The starting design was a 69-residue helical minibinder with no reliably placed position on its target, a putative arsenate reductase (glutaredoxin) from Bacteroidota. All structures here were modeled, and every verdict on binding is a prediction drawn from those models, not a measurement.

Target sequence: MIKIYHNKLCSKSCAALDLLMSKHVEFNIQEYINDVPSKDEMKNLLAILKMKPLQLIRHHETIFQENFKDLILTDNEWIDVMLQHPILIERPIVVKNGQAVIGRPIENIMKLLQEF

Starting design: MRVRSVEELRRLSPAEYERLAARYARRAAERYGEGSRDRAYRRFARALRFALFSGNFDPLFRQLQAVLQ

Folding the sequences together gives this model.
Amino acid sequence: MIKIYHNKLCSKSCAALDLLMSKHVEFNIQEYINDVPSKDEMKNLLAILKMKPLQLIRHHETIFQENFKDLILTDNEWIDVMLQHPILIERPIVVKNGQAVIGRPIENIMKLLQEF
Amino acid sequence: MRVRSVEELRRLSPAEYERLAARYARRAAERYGEGSRDRAYRRFARALRFALFSGNFDPLFRQLQAVLQ
Repeated sequence: MIKIYHNKLCSKSCAALDLLMSKHVEFNIQEYINDVPSKDEMKNLLAILKMKPLQLIRHHETIFQENFKDLILTDNEWIDVMLQHPILIERPIVVKNGQAVIGRPIENIMKLLQEF
Repeated sequence: MRVRSVEELRRLSPAEYERLAARYARRAAERYGEGSRDRAYRRFARALRFALFSGNFDPLFRQLQAVLQ
């Protein structure tokens, strides 16, 4: 089954949602800003994305630049930062059958949907 | 007196944190050059904010040990 981690204020996330709607597939939407993933959920996402936590963080965000830039944290500690400041989580994330992609560029989602 | 444990670090007053920040920045300047002073102070402040916000003082303690030892 397909799930999108969505931010409605993000144009790339909205484009991903529109693509999913156009494909007539069943999917769930998690607006992760208000419905923040659990720590175990984040660890699973990072594992299937094959990313370290710091790679998933949006470094250009003011809160990151002012508060977390230059900190030396463990992976678990970076996960805690994202869970307490979910705006830092890169979006959109689309999950299908134990595989996940960042929808940047949108072609990543197209490849995920055609995977056999 | 030097901070020897995470527990001691957690108990410091705001004034003690300010003095520790100054000491950290001064030692960084001594070891890595004067250009490191402002960056070290900012790194301390950010690590302290994380510690106070999260309750996890391990990152700040690790950072202090790396420079003050």

Each design was made from, and compared with, the best one so far, called the parent. Residues belong to the binder unless marked as the target's.

F50W, in helix 3, had a positive predicted effect. The binder now took a definite position, with W50 against target F68, D80, V81 and Q84. The larger ring may have helped by covering more of this partly hydrophobic patch. This design became the parent.

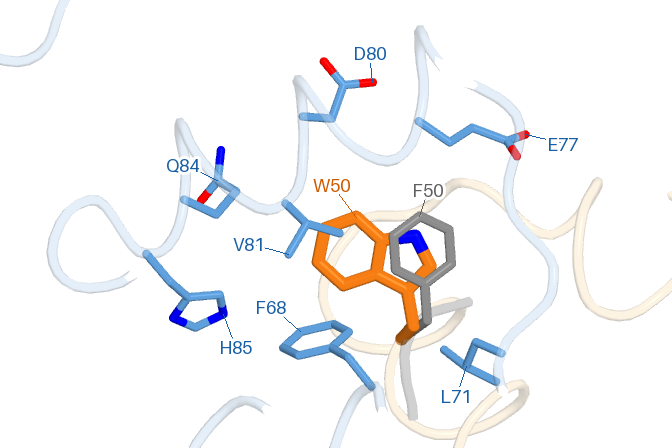
F50W near target F68, D80, V81 and Q84, with the old side chain gray, the new one orange and target residues blue. Here and below, any dashes link polar atoms that lie close in one sampled model; the description keeps to bonds found in a majority of the models.

R43D, R46E and D58P together were strongly negative in the prediction, and were dropped. R46 had formed a salt bridge with target D70 and hydrogen bonds to the target backbone at E66 and K69, while R43 and D58 had only grazed the surface. No dependable pose remained. Acids beside target D70 were probably repelled, though proline could also have disturbed helix 4.

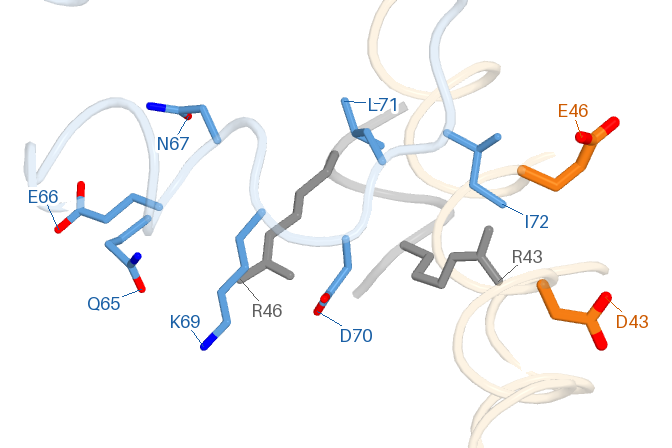
R46E and R43D, overlaid on the parent's pose, near target E66, K69, D70 and L71.

P59R, in helix 4, had a large negative predicted effect. Proline had rested against target L73 and E77, and with arginine the binder could not be placed reliably. Despite the nearby acid, the site probably lacked room for a long side chain.

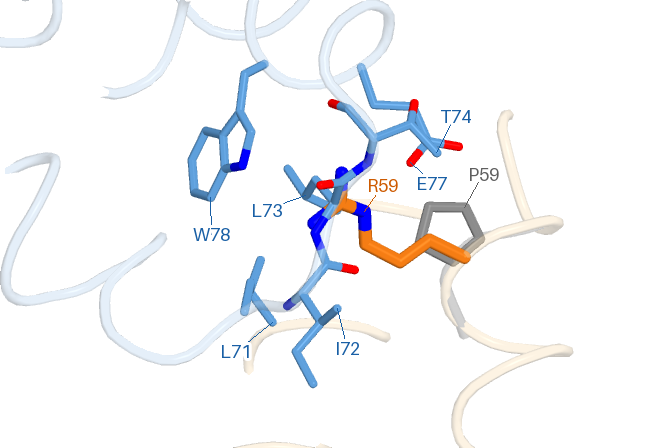
P59R, overlaid on the parent's pose, near target L73 and E77.

For R62F, also in helix 4, the prediction was sharply negative. The swap removed a salt bridge to target E77, which a phenyl ring cannot replace, and the pose became uncertain.

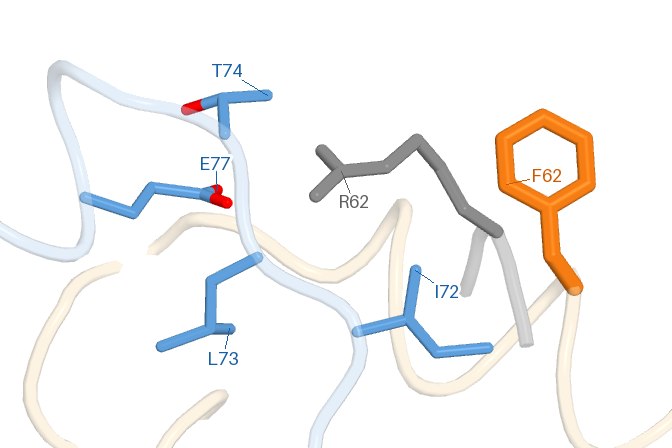
R62F near target I72, L73, T74 and E77.

R43I, in helix 3, had a large positive predicted effect. Arginine had only brushed target D70 and L71, whereas isoleucine packed against that aspartate, and R46 gained packing on target E66. A compact, less flexible side chain may have seated the helix better against the target's loop. This became the parent.

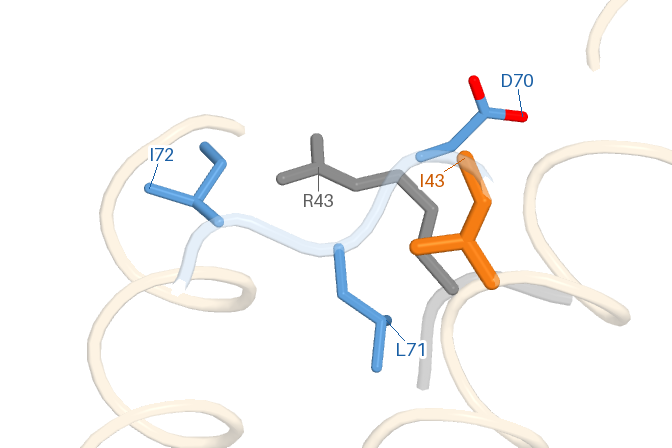
R43I near target D70, L71 and I72.

Combining R46V, F53D and R62K gave a strongly negative predicted effect. In the parent, R46 had gripped the target from Q65 to L71, F53 had lain against target Q84, and R62 had paired with target E77. The variant had no trustworthy pose. Losing the R46 network is a likely cause, but it was not isolated.

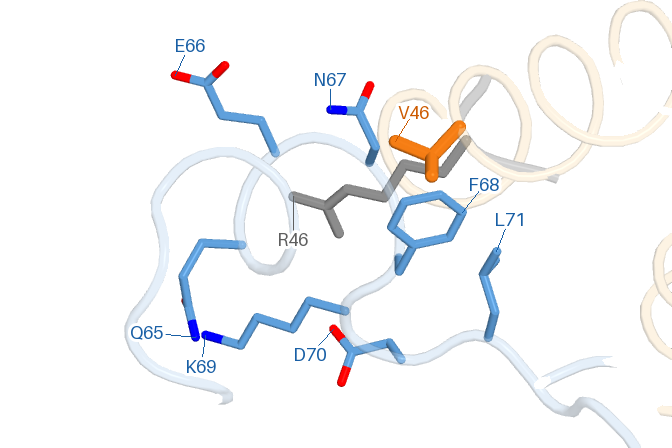
R46V, overlaid on the parent's pose, near target Q65, E66, K69 and D70.

The predicted effect of Q63N, in helix 4, was negative. Glutamine had hydrogen-bonded to the backbone of target I72, which asparagine hardly reached. Being one methylene shorter apparently mattered in this background, and Q63 stayed.

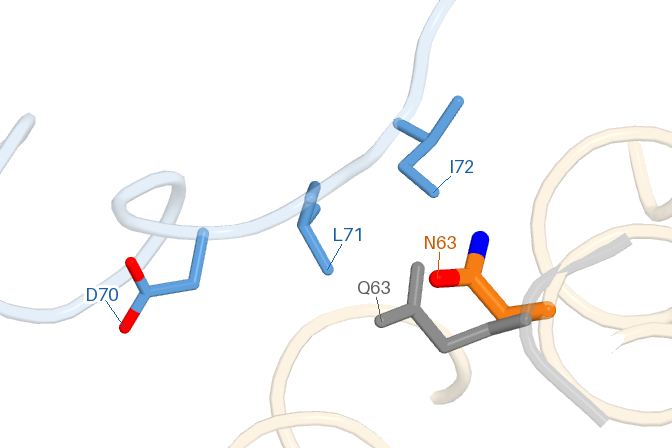
Q63N near target D70, L71 and I72.

R2E, V6A and W50F together had a positive predicted effect, and all were carried forward. Positions 2 and 6 made no lasting target contact. The restored F50 lay against target F68 and L73, giving up tryptophan's packing on target D80, V81 and Q84. Q63 gained a hydrogen bond to the backbone of target D70, while F53 stopped packing on target Q84. With I43 present, the larger ring seemed dispensable, though no single swap can take the credit.

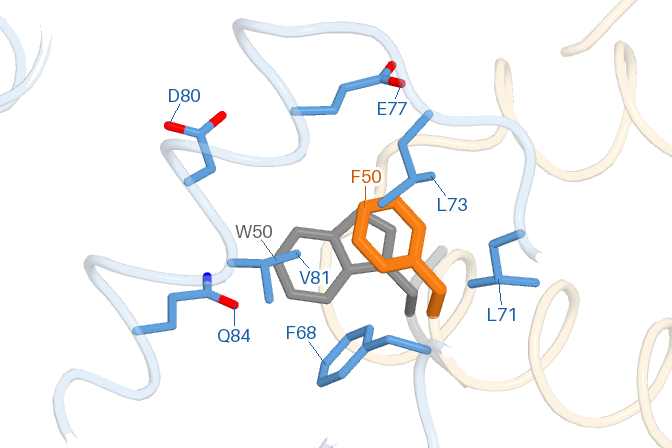
W50F near target F68, L73, V81 and Q84.

With A15G, P59A and Q63N, the predicted effect was positive, and this design became the parent. Position 15 was off the interface. Where proline had packed on target L73, alanine only skimmed target L73 and E77. N63 kept the backbone hydrogen bond and packing at target I72, though not the bond to target D70. R62 gained packing on target I72, R49 lost a hydrogen bond to the backbone of target E66, and D58 no longer sat close to the like-charged target E77. Since Q63N alone had been negative, alanine may have let helix 4 settle where the shorter amide could reach.

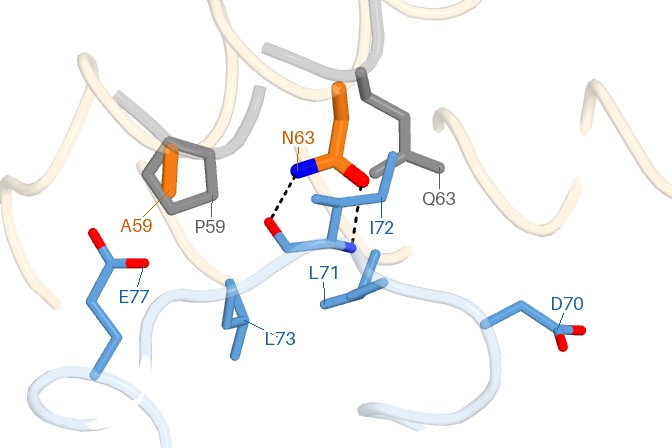
Q63N and P59A near target D70, I72, L73 and E77.

The reversions A6V, A59P and N63Q were negative in the prediction. Position 6 still made no steady contact. Proline packed on target L73 and E77, but Q63 lacked the hydrogen bond to target I72, R62 lost its packing there, and D58 again approached target E77. This suggested that A59 and N63 worked as a pair, and the parent was retained.

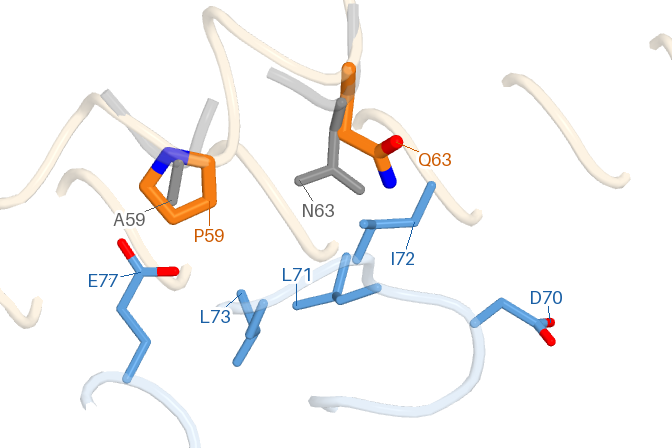
N63Q and A59P near target I72, L73 and E77.

A22E, in helix 2, was predicted to be neutral and was not kept. Neither side chain held any contact with the target, and added packing of R39 on target D70 brought no evident benefit.

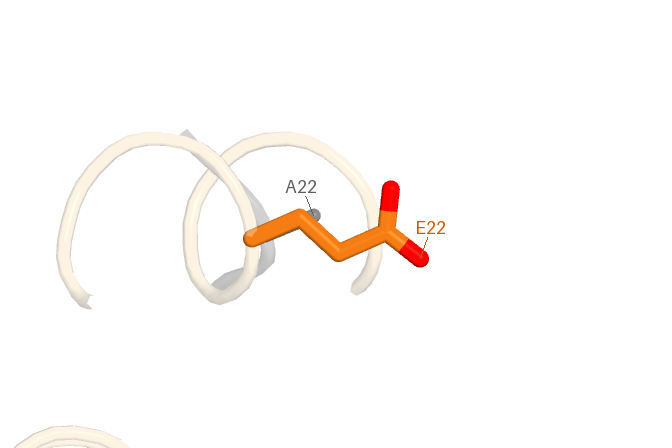
A22E, with no target residue close enough to draw.

Y24F, in the same helix, left the prediction essentially unchanged. This position also lay outside the interface, and although N63 picked up packing on target L71, the parent stood.

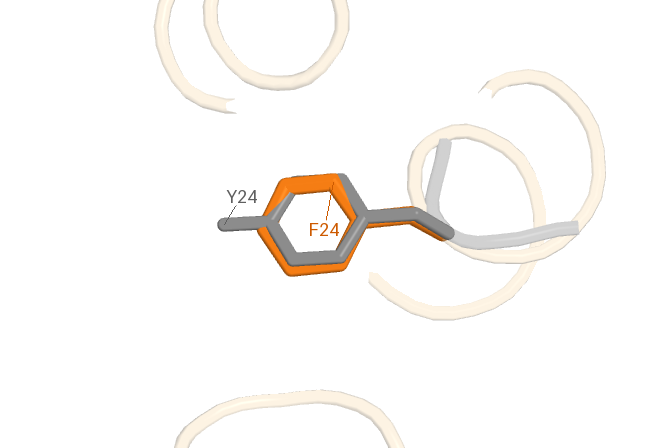
Y24F, with no target residue within drawing range.

R49V, in helix 3, produced a large negative predicted effect. Arginine had hydrogen-bonded to target N67, and without it the binder had no settled position. Valine's side chain cannot make that bond and suits helices less well, so either could have contributed.

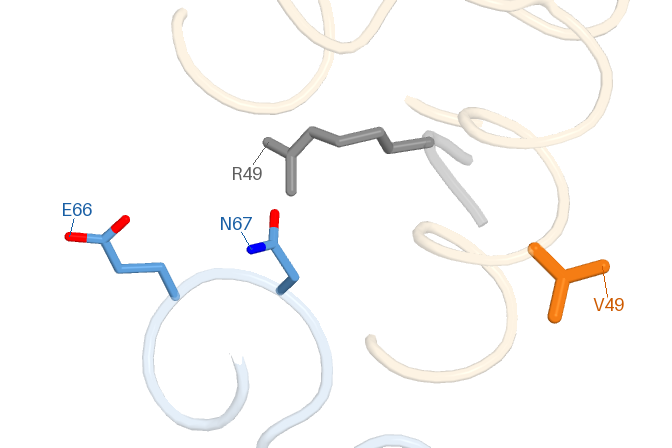
R49V, overlaid on the parent's pose, near target E66 and N67.

For N63M, the predicted effect was strongly negative. Asparagine had both packed on target I72 and bonded to its backbone, while methionine made no persistent contact. Packing of F50 on target F68 and of R62 on target I72 went too, suggesting that the amide helped hold the wider interface in register.

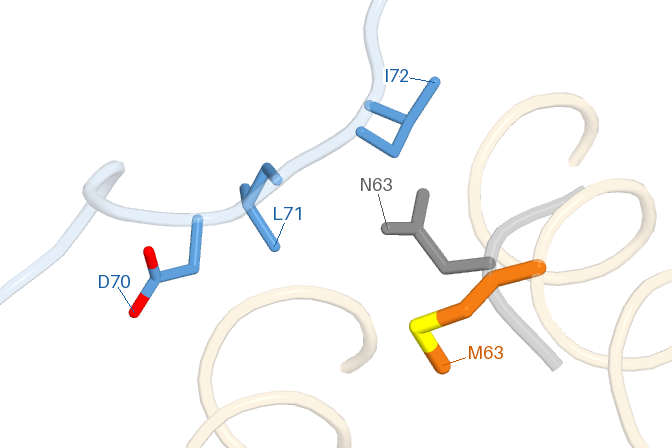
N63M near target D70, L71 and I72.

R39V, I43H and F53Y came out heavily negative in the prediction. R39 had formed a salt bridge with target D70, I43 had packed on the same residue, and F53 had just grazed target Q84. The pose became unreliable, plausibly because the hold on that aspartate was weakened.

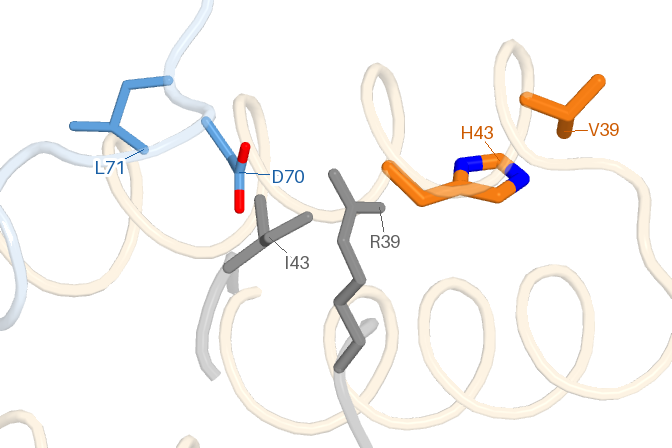
I43H and R39V, overlaid on the parent's pose, near target D70 and L71.

F50M, N56R and N63F jointly had a large negative predicted effect. They replaced the ring on target F68 and L73, a loop residue hydrogen-bonded to target E77, and the amide at target I72. No clear pose remained, and any of these losses could have been responsible.

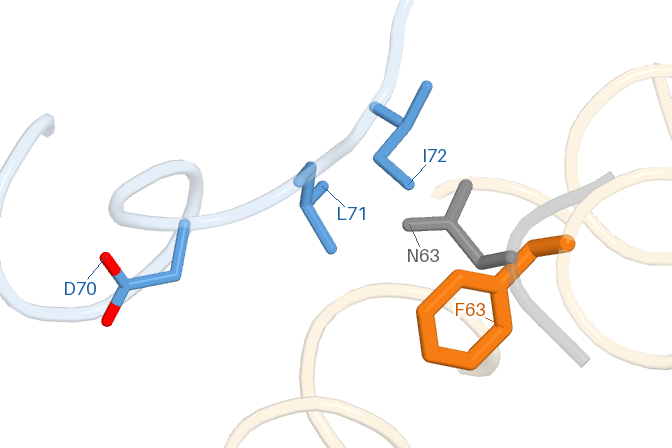
N63F, overlaid on the parent's pose, near target D70, L71 and I72.

The charge reversal R62E was predicted to be strongly negative. Arginine had bridged to target E77 while packing on target I72 and bonding to its backbone. Glutamate would be expected to repel the acid, and the binder lost its defined placement.

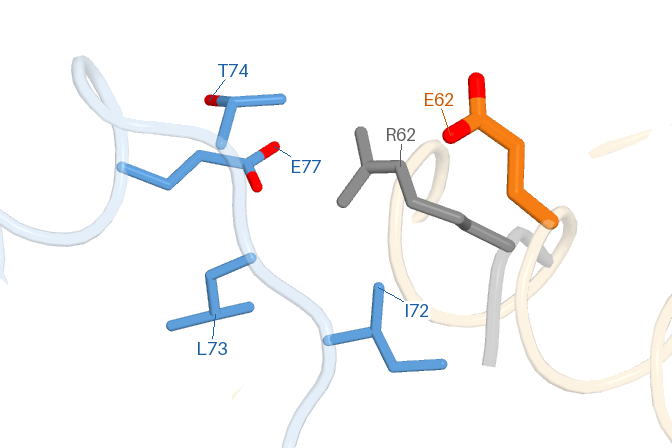
R62E, overlaid on the parent's pose, near target I72 and E77.

For I43V, A47Q and R62K, the prediction was steeply negative, with no dependable pose. Valine shortened the side chain lying on target D70, and glutamine added bulk where alanine had lightly touched target L71. Lysine kept the charge at 62 but lacked arginine's broad hydrogen-bonding group, which had served target I72 and E77. Their separate costs could not be told apart.

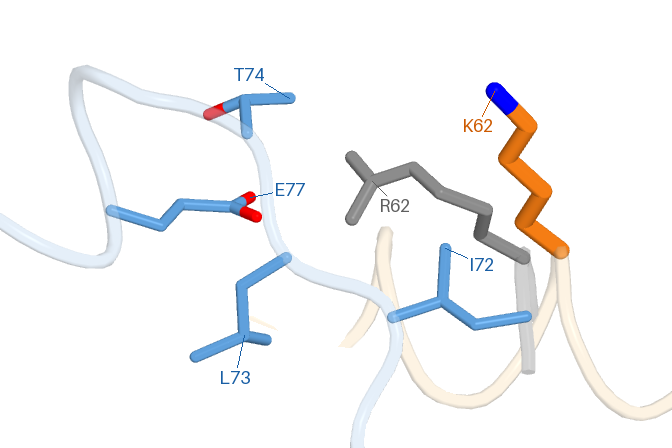
R62K, overlaid on the parent's pose, near target I72 and E77.

I43V, R46A and F50Q had a strongly negative predicted effect. The binder shifted, putting V43 and A47 on target L71 and F53 on target L83 and Q84. A46 packed on target N67 and F68 without arginine's polar bonds, Q50 only brushed the target around E77 to Q84, and R49 lost its bond to target N67. The new packing apparently could not replace the old polar and aromatic contacts.

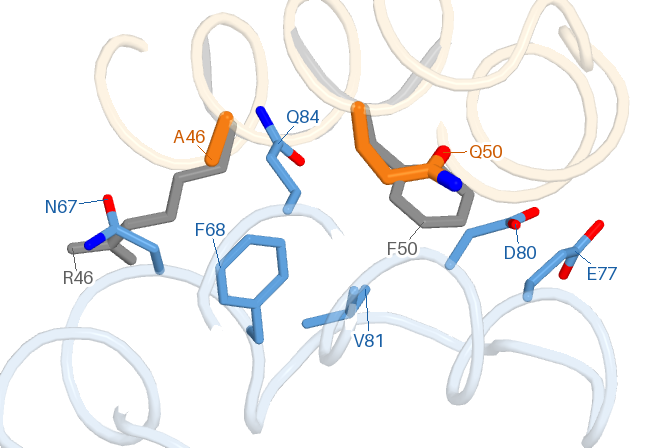
R46A and F50Q, with the parent overlaid on the new pose, near target N67, F68, E77 and V81.

The best design overall was the one made by adding A15G, P59A and Q63N. It differed from the start by R2E, V6A, A15G, R43I, P59A and Q63N, with a large positive predicted effect overall and a confidently modeled interface.

Final design: MEVRSAEELRRLSPGEYERLAARYARRAAERYGEGSRDRAYRIFARALRFALFSGNFDALFRNLQAVLQ

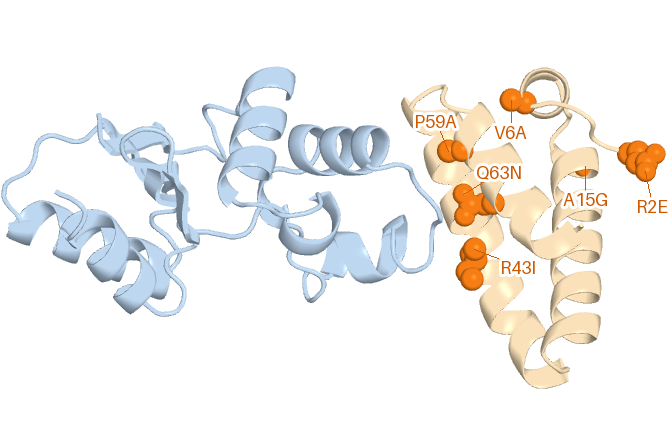
The final complex, with the target pale blue, the binder pale orange and side chains that differ from the start as orange spheres.

For this target, the predictions favored a binder that presents arginines to target D70, target E77 and the exposed backbone nearby. On helix 3, R39 and R46 paired with target D70, R46 also bonded to the backbone of target Q65, E66 and K69, and R49 bonded to target N67. Target E77 was met by N56 in the loop and R62 in helix 4.

Around that polar core, they favored isoleucine at 43, an aromatic ring at 50 against target F68, and a small residue at 59. Position 63 did best with an amide able to reach the backbone of target I72: glutamine alongside P59, or better, asparagine alongside A59. They disfavored acids facing target D70 or E77, removal of the arginines at 49 or 62 and probably 46, a long side chain at 59, and a hydrophobic residue at 63. Single swaps in helix 2, away from the interface, made little predicted difference.